# Side-chain swaps in a minibinder against a DUF3168 domain-containing protein

The binder covered a surface made mostly of β-strands on a DUF3168 domain-containing protein from Bacillaceae: an open strand edge beside a hydrophobic patch, bordered by lysines and arginines. All structures and binding effects here were computed by a structure prediction model, so they are presumably fair guesses and not measurements.

Target sequence: MIEIRKVIQAHLKSIHPRVFFMKATETVQYPYIVYEINITYIEDDQQMITLDVDGWDNNGDTAPLELLMDSISKTLNKKIIINDYLAMFINLDRKFPLADPDPQINRRKYIFTGRLYERDIPKTIKFSKGSDT

Starting minibinder, 66 residues: DEEELSEEELEKLFERLMKLLKKNSKEVIKELKKMAEKSGDKNFYIIGGTVVMSYDQLDEVLKVLQ

The two are predicted to dock like this:
């Protein structure tokens, strides 16, 4: 989880400075990005990842937020992301606007899905396997 | 025909890459970083020790790694 968060945070921050995991702080400037990560365990050390990226803007014009969210999508859609700790491939699955009672608040949610393999999560190395291979 | 792969073919290519990573992860990642550095492609790069590539790079990458 923490390595996945680091990777996603770094990618989103490369596009926009105000990026928050799960919840924005009380006083955040618009526009801002909130993301959430959901992982479903499947067989053979495979996991399914769902990445919810939720854009918030306080602007009557929706175009700036739409451009921001499309920029995010370009960095994540149809990408393979690999480091020492994980490998994933990720796609844009869905995008939709969310209505808000305040007409100045615009929300756009892009949902990315993919497969995730976590290799080694270095926590502790207790002892060797007992043989060379 | 060599330009676009079906969803099933992409998943097979990804699984082949994952098998290589499972066997020889450090060597595979080293090669991927080398390819990314030489690539000059905006969609094949390194950020913070993490390699990012697009789906359309995967076939070429597997040719080199296999």
């Amino acid at each position: 989880m923490i390595e996945i968060r680091k990777v996603i945070q770094a990618h989103l921050k490369s596009i926009h400075p105000r990026v928050f995991f799960m919840k924005a702080t009380e006083t955040v400037q618009y526009p801002y990005i909130v993301y959430e990560i959901n992982i479903t365990y499947i067989e053979d050390d495979q996991q399914m990842i769902t990445l919810d990226v939720d854009g918030w803007d306080n602007n009557g014009d929706t175009a700036p937020l739409e451009l921001l969210m499309d920029s995010i999508s370009k960095t994540l859609n149809k990408k393979i992301i690999i480091n020492d700790y994980l490998a994933m491939f990720i796609n844009l699955d869905r995008k939709f606007p969310l209505a808000d009672p305040d007409p100045q608040i615009n929300r756009r949610k892009y949902i990315f899905t993919g497969r995730l393999y976590e290799r080694d999560i270095p926590k502790t190395i207790k002892f060797s396997k007992g043989s060379d291979t | 025909d060599e330009e676009e792969l079906s969803e099933e073919e992409l998943e097979k290519l990804f699984e082949r890459l994952m098998k290589l990573l499972k066997k020889n992860s450090k060597e595979v990642i080293k090669e991927l970083k080398k390819m990314a550095e030489k690539s000059g492609d905006k969609n094949f790069y390194i950020i913070g020790g993490t390699v990012v590539m697009s789906y359309d790079q995967l076939d070429e990458v597997l040719k080199v790694l296999q």

At the start, the backbones of binder V51, M53 and Y55 were hydrogen-bonded to those of target I82, I80 and K78, respectively. The binder's first helix laid F14 and M18 over target A87, M88, F89 and Y117, while its E11 and E15 formed salt bridges with target R115. Each variant was built on, and compared with, the best design so far.

## L32E+S54R

The L32E+S54R variant's predicted affinity sank far below that of the starting design. Binder L32, in the second helix, had rested against target I82, and binder S54, in the second strand, against target K79. The variant could not be placed reliably on the target. A charge beside an isoleucine may have been costly, but this pair did not separate the swaps. Both were dropped.

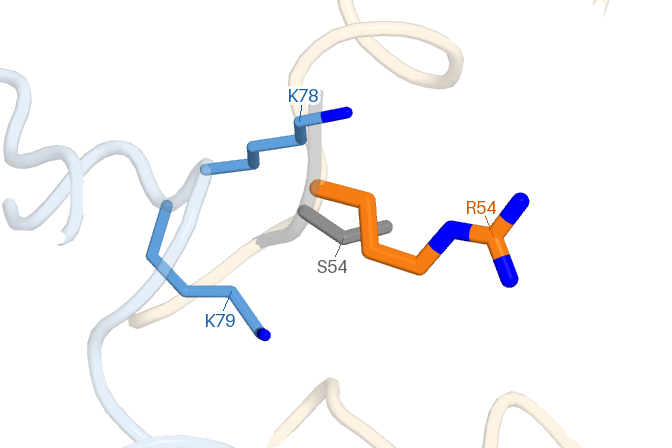
S54R beside target K78 and K79, with the old side chain gray, the new one orange and target residues blue. Only one of the repeated predictions is pictured each time, with dashes for its possible hydrogen bonds; the discussion ignores those that don't recur across predictions.

## L21D+S25Q

The takeaway for L21D+S25Q was that modelled binding deteriorated sharply, and neither swap was kept. In the binder's first helix, L21 had touched target I82, whereas D21 found no lasting partner. Binder Q25, in the second helix, lay against target R119 as the serine had. Losing the leucine's hydrophobic contact seemed the likelier cause.

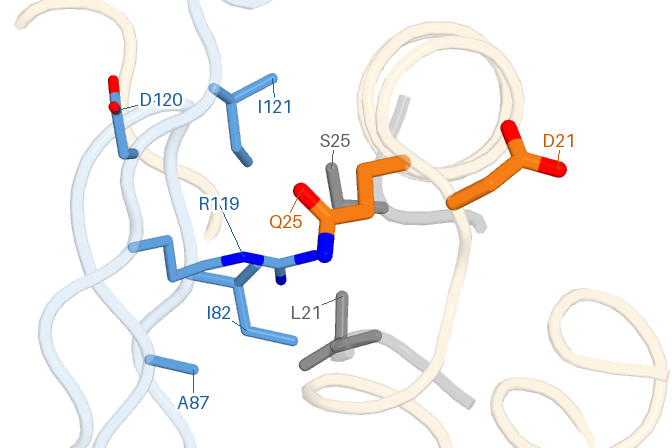
L21D+S25Q with target I82, A87 and R119.

## L17M+V51W

With L17M+V51W in place, predicted binding fell steeply, and the starting design stayed. Binder L17, in the first helix, had only grazed target I80 and I82, while binder V51 had paired with the I82 backbone. No dependable bound arrangement emerged. Tryptophan may have fitted poorly in the pairing strand, although the methionine could also have contributed.

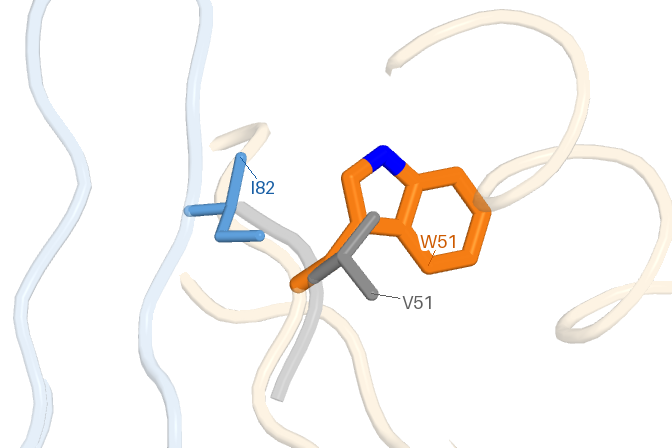
V51W next to target I82.

## V51A+S54E

The V51A+S54E variant's computed grip on the target was far looser than before, and it was discarded. Both swaps lay in the binder strand that had run along target K79 to I82, and the model found no convincing way to seat the variant. Alanine favors strands less than valine does, so a weakened strand was one possible explanation.

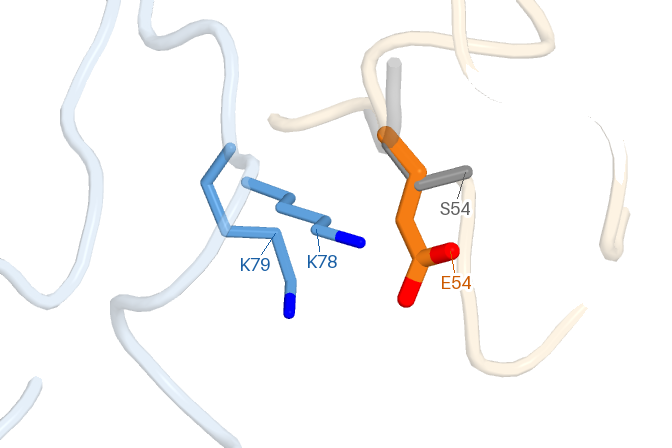
S54E near target K78 and K79.

## M18V

The M18V variant's predicted affinity rose above that of the starting design, making it the best design so far. In the binder's first helix, M18 had covered target A87 and Y117, while V18 touched only Y117. Binder F14 now reached target A87 and R115, and binder L10 met target F89, although binder I29 left target I82 and N83. The shorter side chain may have let the helix settle more snugly on the hydrophobic patch.

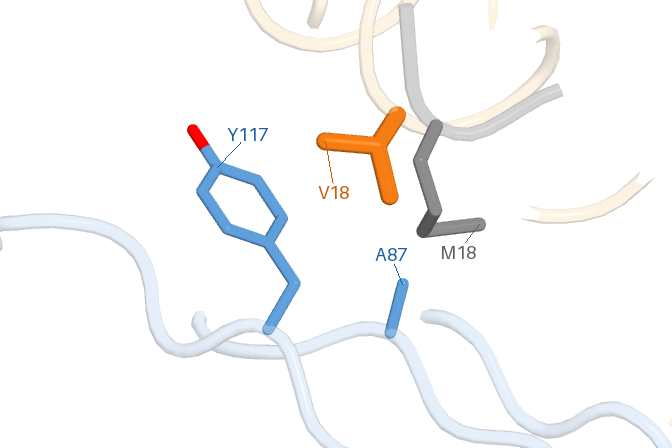
M18V with target A87 and Y117.

## T50H+V51F

For T50H+V51F, the prediction was that binding deteriorated greatly, so the M18V design stayed. In the binder's strand, H50 touched target V7, I81 and N83 but lacked the threonine's hydrogen bond to N83. Binder F51 kept its backbone bond to target I82. However, binder L21 came off I82, and binder Y55 lost its backbone bond to target K78 and its contact with K79. The added bulk may have disturbed the pairing farther along the edge.

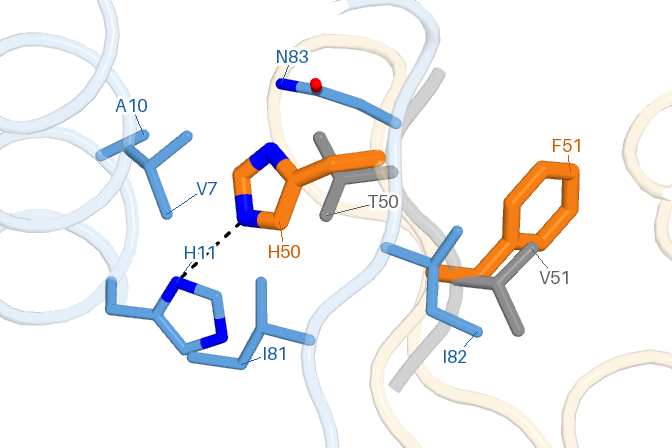
T50H+V51F with target V7, I81, I82 and N83.

## E11Q+V51F

With E11Q+V51F in place, modelled binding fell, and the pair was dropped. In the binder's first helix, Q11 replaced the salt bridge to target R115 with a hydrogen bond and no longer touched target F89. Binder F51 again paired with target I82, and binder L21 again lost that residue, hinting that phenylalanine crowded this region. Binder Y55 also parted from target K79 and F89. Either swap could have caused the decline.

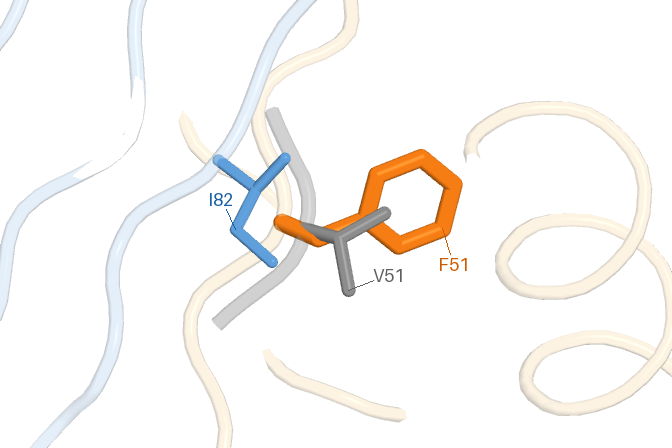
V51F beside target I82.

## L10R+Y55T

The L10R+Y55T variant's grip was predicted to be looser than before, and it was set aside. Binder R10, in the first helix, still touched target F89 but brought a positive charge close to target K78. In the binder's third helix, T55 retained the backbone bond to K78 but gave up the tyrosine's contact with target K79 and its hydrogen bonds to target I90 and N91. Repulsion, shorter reach or both may have been responsible.

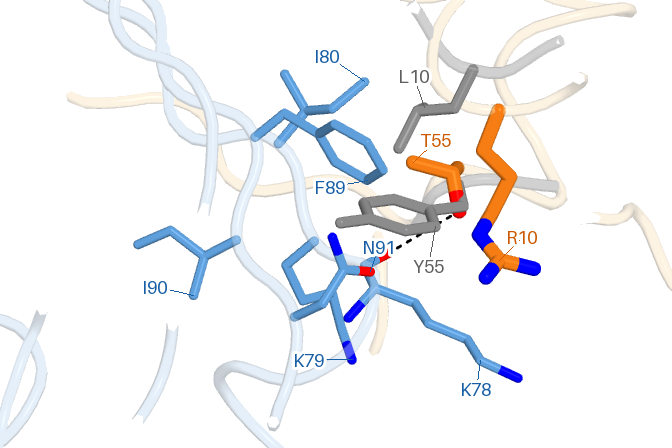
L10R+Y55T with target K78, K79, F89, I90 and N91.

## Y55R

The Y55R variant's computed affinity stayed about level with the best design so far, and the swap was not adopted. Binder R55 kept the backbone bond to target K78, the contact with I80 and the hydrogen bond to N91, but lost K79, F89 and I90. Its charge also sat near K78. The aromatic ring thus appeared dispensable, and a like charge tolerable at this spot.

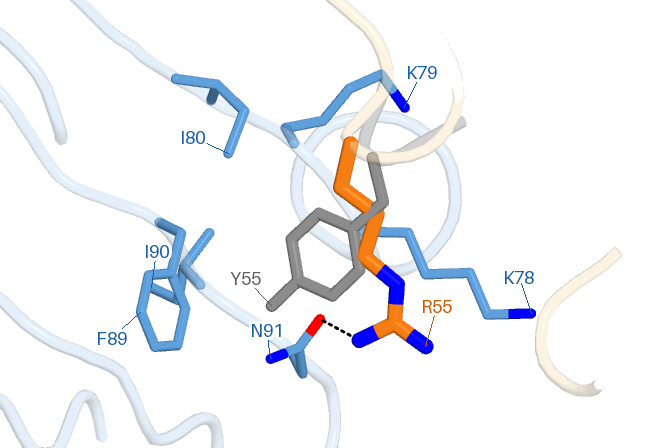
Y55R among target K78, I80, F89 and N91.

## E4D

The takeaway for E4D was that predicted binding held steady. Binder E4, in a loop near the N-terminus, had only brushed target K78, and the shorter aspartate made no persistent contact. There was apparently little to lose, and E4 remained.

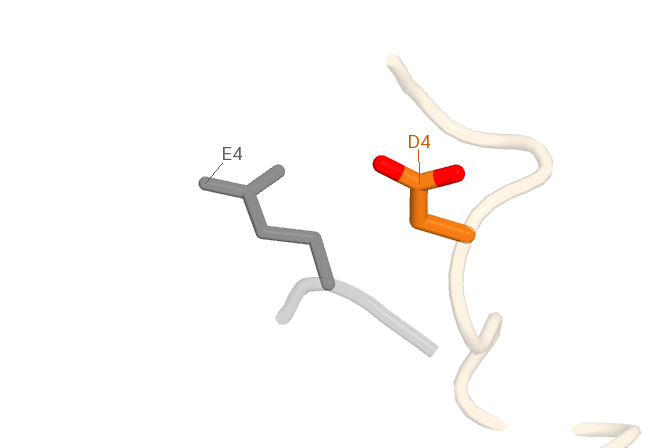
E4D with the old binder laid onto the new pose and no target residue close enough to draw.

## Y55L

With Y55L in place, modelled binding stayed level, and the tyrosine was retained. Binder L55 preserved the backbone bond to target K78 and nestled against K78, K79, I80 and F89. It made no hydrogen bonds to target I90 or N91, which suggested that these were not essential when nonpolar contact remained.

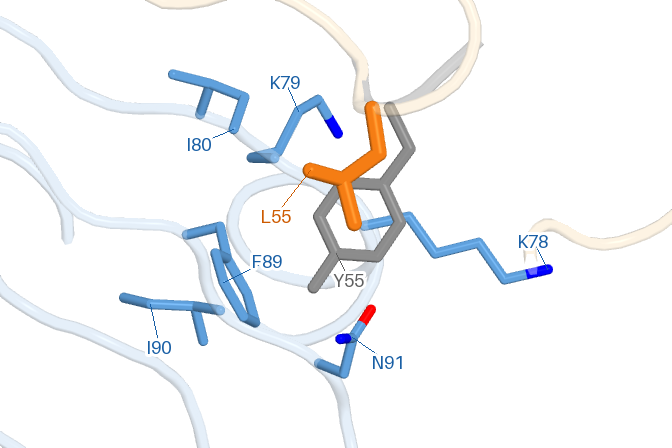
Y55L among target K78, K79, I80 and F89.

## V52S

The V52S variant's expected grip was no tighter or looser than before, and the swap was not kept. In the binder's strand, V52 had leaned on target K79 and I81, which the small, polar serine only skimmed. That side-chain contact seemed to contribute little.

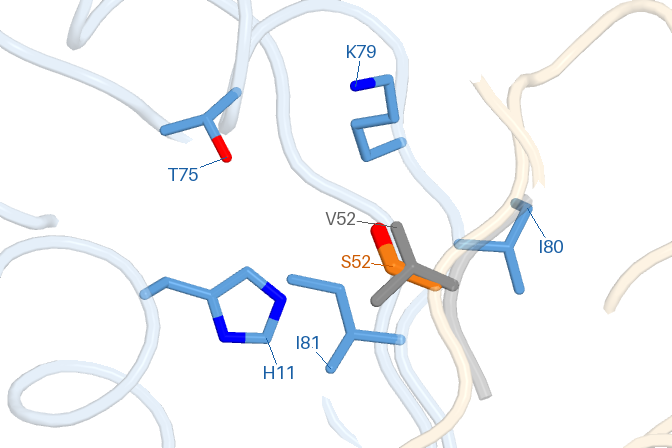
V52S with target H11, K79, I80 and I81.

## E3M+S54R

The E3M+S54R variant's predicted affinity roughly matched the best design so far, which stayed unchanged. Binder M3, in the N-terminal loop, grazed target K78, where the glutamate had had no stable partner. Binder R54, like the serine, made only glancing contact with target K78, K79 and I80. This tolerance pointed to L32E as the likelier problem in L32E+S54R, though the backgrounds differed.

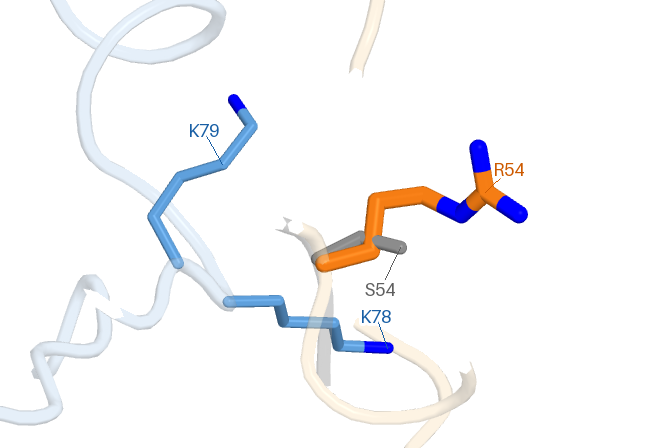
S54R alongside target K78 and K79.

## M53F+Y55Q

For M53F+Y55Q, the prediction was that binding improved, and both swaps joined M18V in the best design so far. In the binder's strand, F53 kept the backbone bond to target I80 and extended its side-chain contact from I80 to I82. Binder Q55 left target F89 but retained the hydrogen bonds to K78, I90 and N91 and added a bond to the K79 backbone. A broad ring plausibly suited the isoleucines, and a flexible amide the exposed backbone, but neither swap was tested alone.

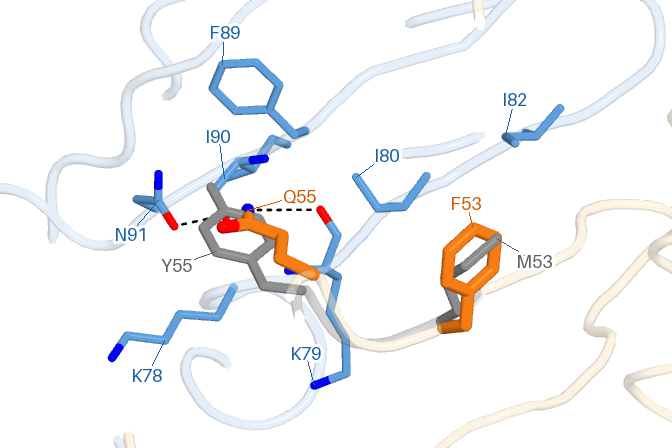
M53F+Y55Q with target K78, K79, I80, I82, I90 and N91.

## F14W

With F14W in place, computed binding stayed level, and the phenylalanine remained. In the binder's first helix, W14 still covered target A87, M88, F89 and R115, reached I80 and hydrogen-bonded to Q46. It lost target Y117, however, and binder E11 no longer pressed against target R115. The larger ring's gains and losses may have cancelled out.

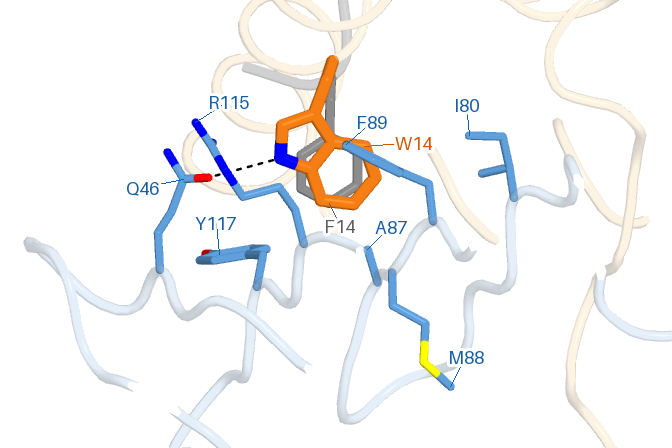
F14W with target Q46, I80, F89, R115 and Y117.

## G49Y+V51E

The G49Y+V51E variant's predicted grip was far looser than before, and it was discarded. The binder shifted on the target. Its loop residue G49 had lain lightly by target I82 and N83, but Y49 sat against K78 and K79. Binder E51 lost the backbone pairing with target I82, binder T50 its hydrogen bond to target N83, and binder F14 its contact with target Y117. Either a charge in the strand or the loss of a flexible glycine could have upset the alignment.

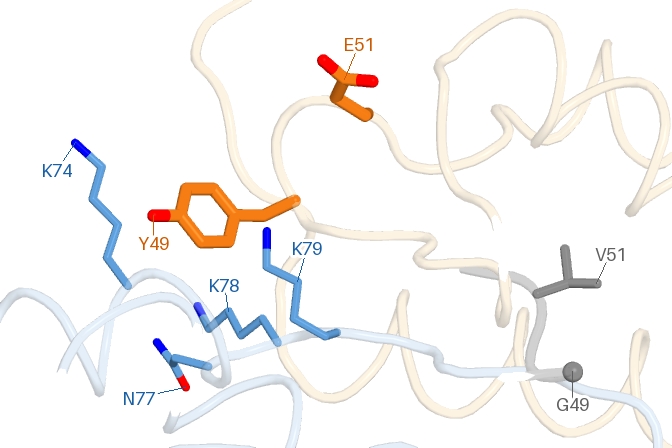
G49Y+V51E with target K74, N77, K78 and K79, the old binder laid onto the new pose.

## L10V+K33R

The takeaway for L10V+K33R was that modelled binding held steady, so neither swap was carried forward. Binder V10 touched target F89 as the leucine had. In the binder's second helix, R33 formed a salt bridge with target D84, where the lysine had had no regular contact. The bridge may have added little because water competes for charges at a protein's surface.

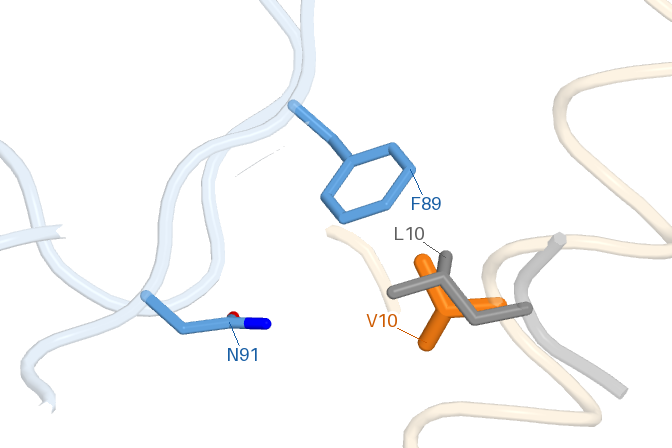
L10V near target F89 and N91.

## The final design

The best design overall was M18V+M53F+Y55Q. It was predicted to bind better than the start, and its interface was modelled with confidence.

Final sequence: DEEELSEEELEKLFERLVKLLKKNSKEVIKELKKMAEKSGDKNFYIIGGTVVFSQDQLDEVLKVLQ

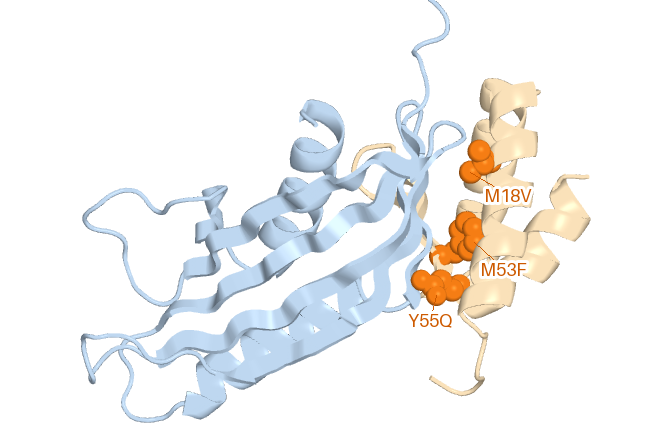
The whole final complex, with the target pale blue, the binder pale orange and the side chains changed by M18V+M53F+Y55Q as orange spheres.

## What this target wants from a binder

The predictions favored backbone pairing from binder positions 51, 53 and 55 to target I82, I80 and K78, with binder T50 hydrogen-bonded to target N83. Valine was the safest choice at binder position 51: every variant that replaced it did worse, though each carried a second swap. Phenylalanine at 53 with glutamine at 55 was the best combination, and 55 also accepted tyrosine, leucine or arginine.

Beside the strand, the predictions favored hydrophobic cover. That meant an aromatic ring at binder position 14 over target M88 and F89, a compact valine at 18 against target Y117, and binder L21 and L32 against target I82. At the rim of the final design, binder E11 and K22 met the opposite charges of target R115 and D45. The swaps tried at binder positions 3, 4, 33 and 52 made little difference.

The predictions argued against acidic residues at binder positions 21, 32 and 51, added bulk at 49 to 51, loss of the charge at 11, and arginine at 10 combined with threonine at 55. All of these cautions came from paired swaps, so the share of each remained uncertain.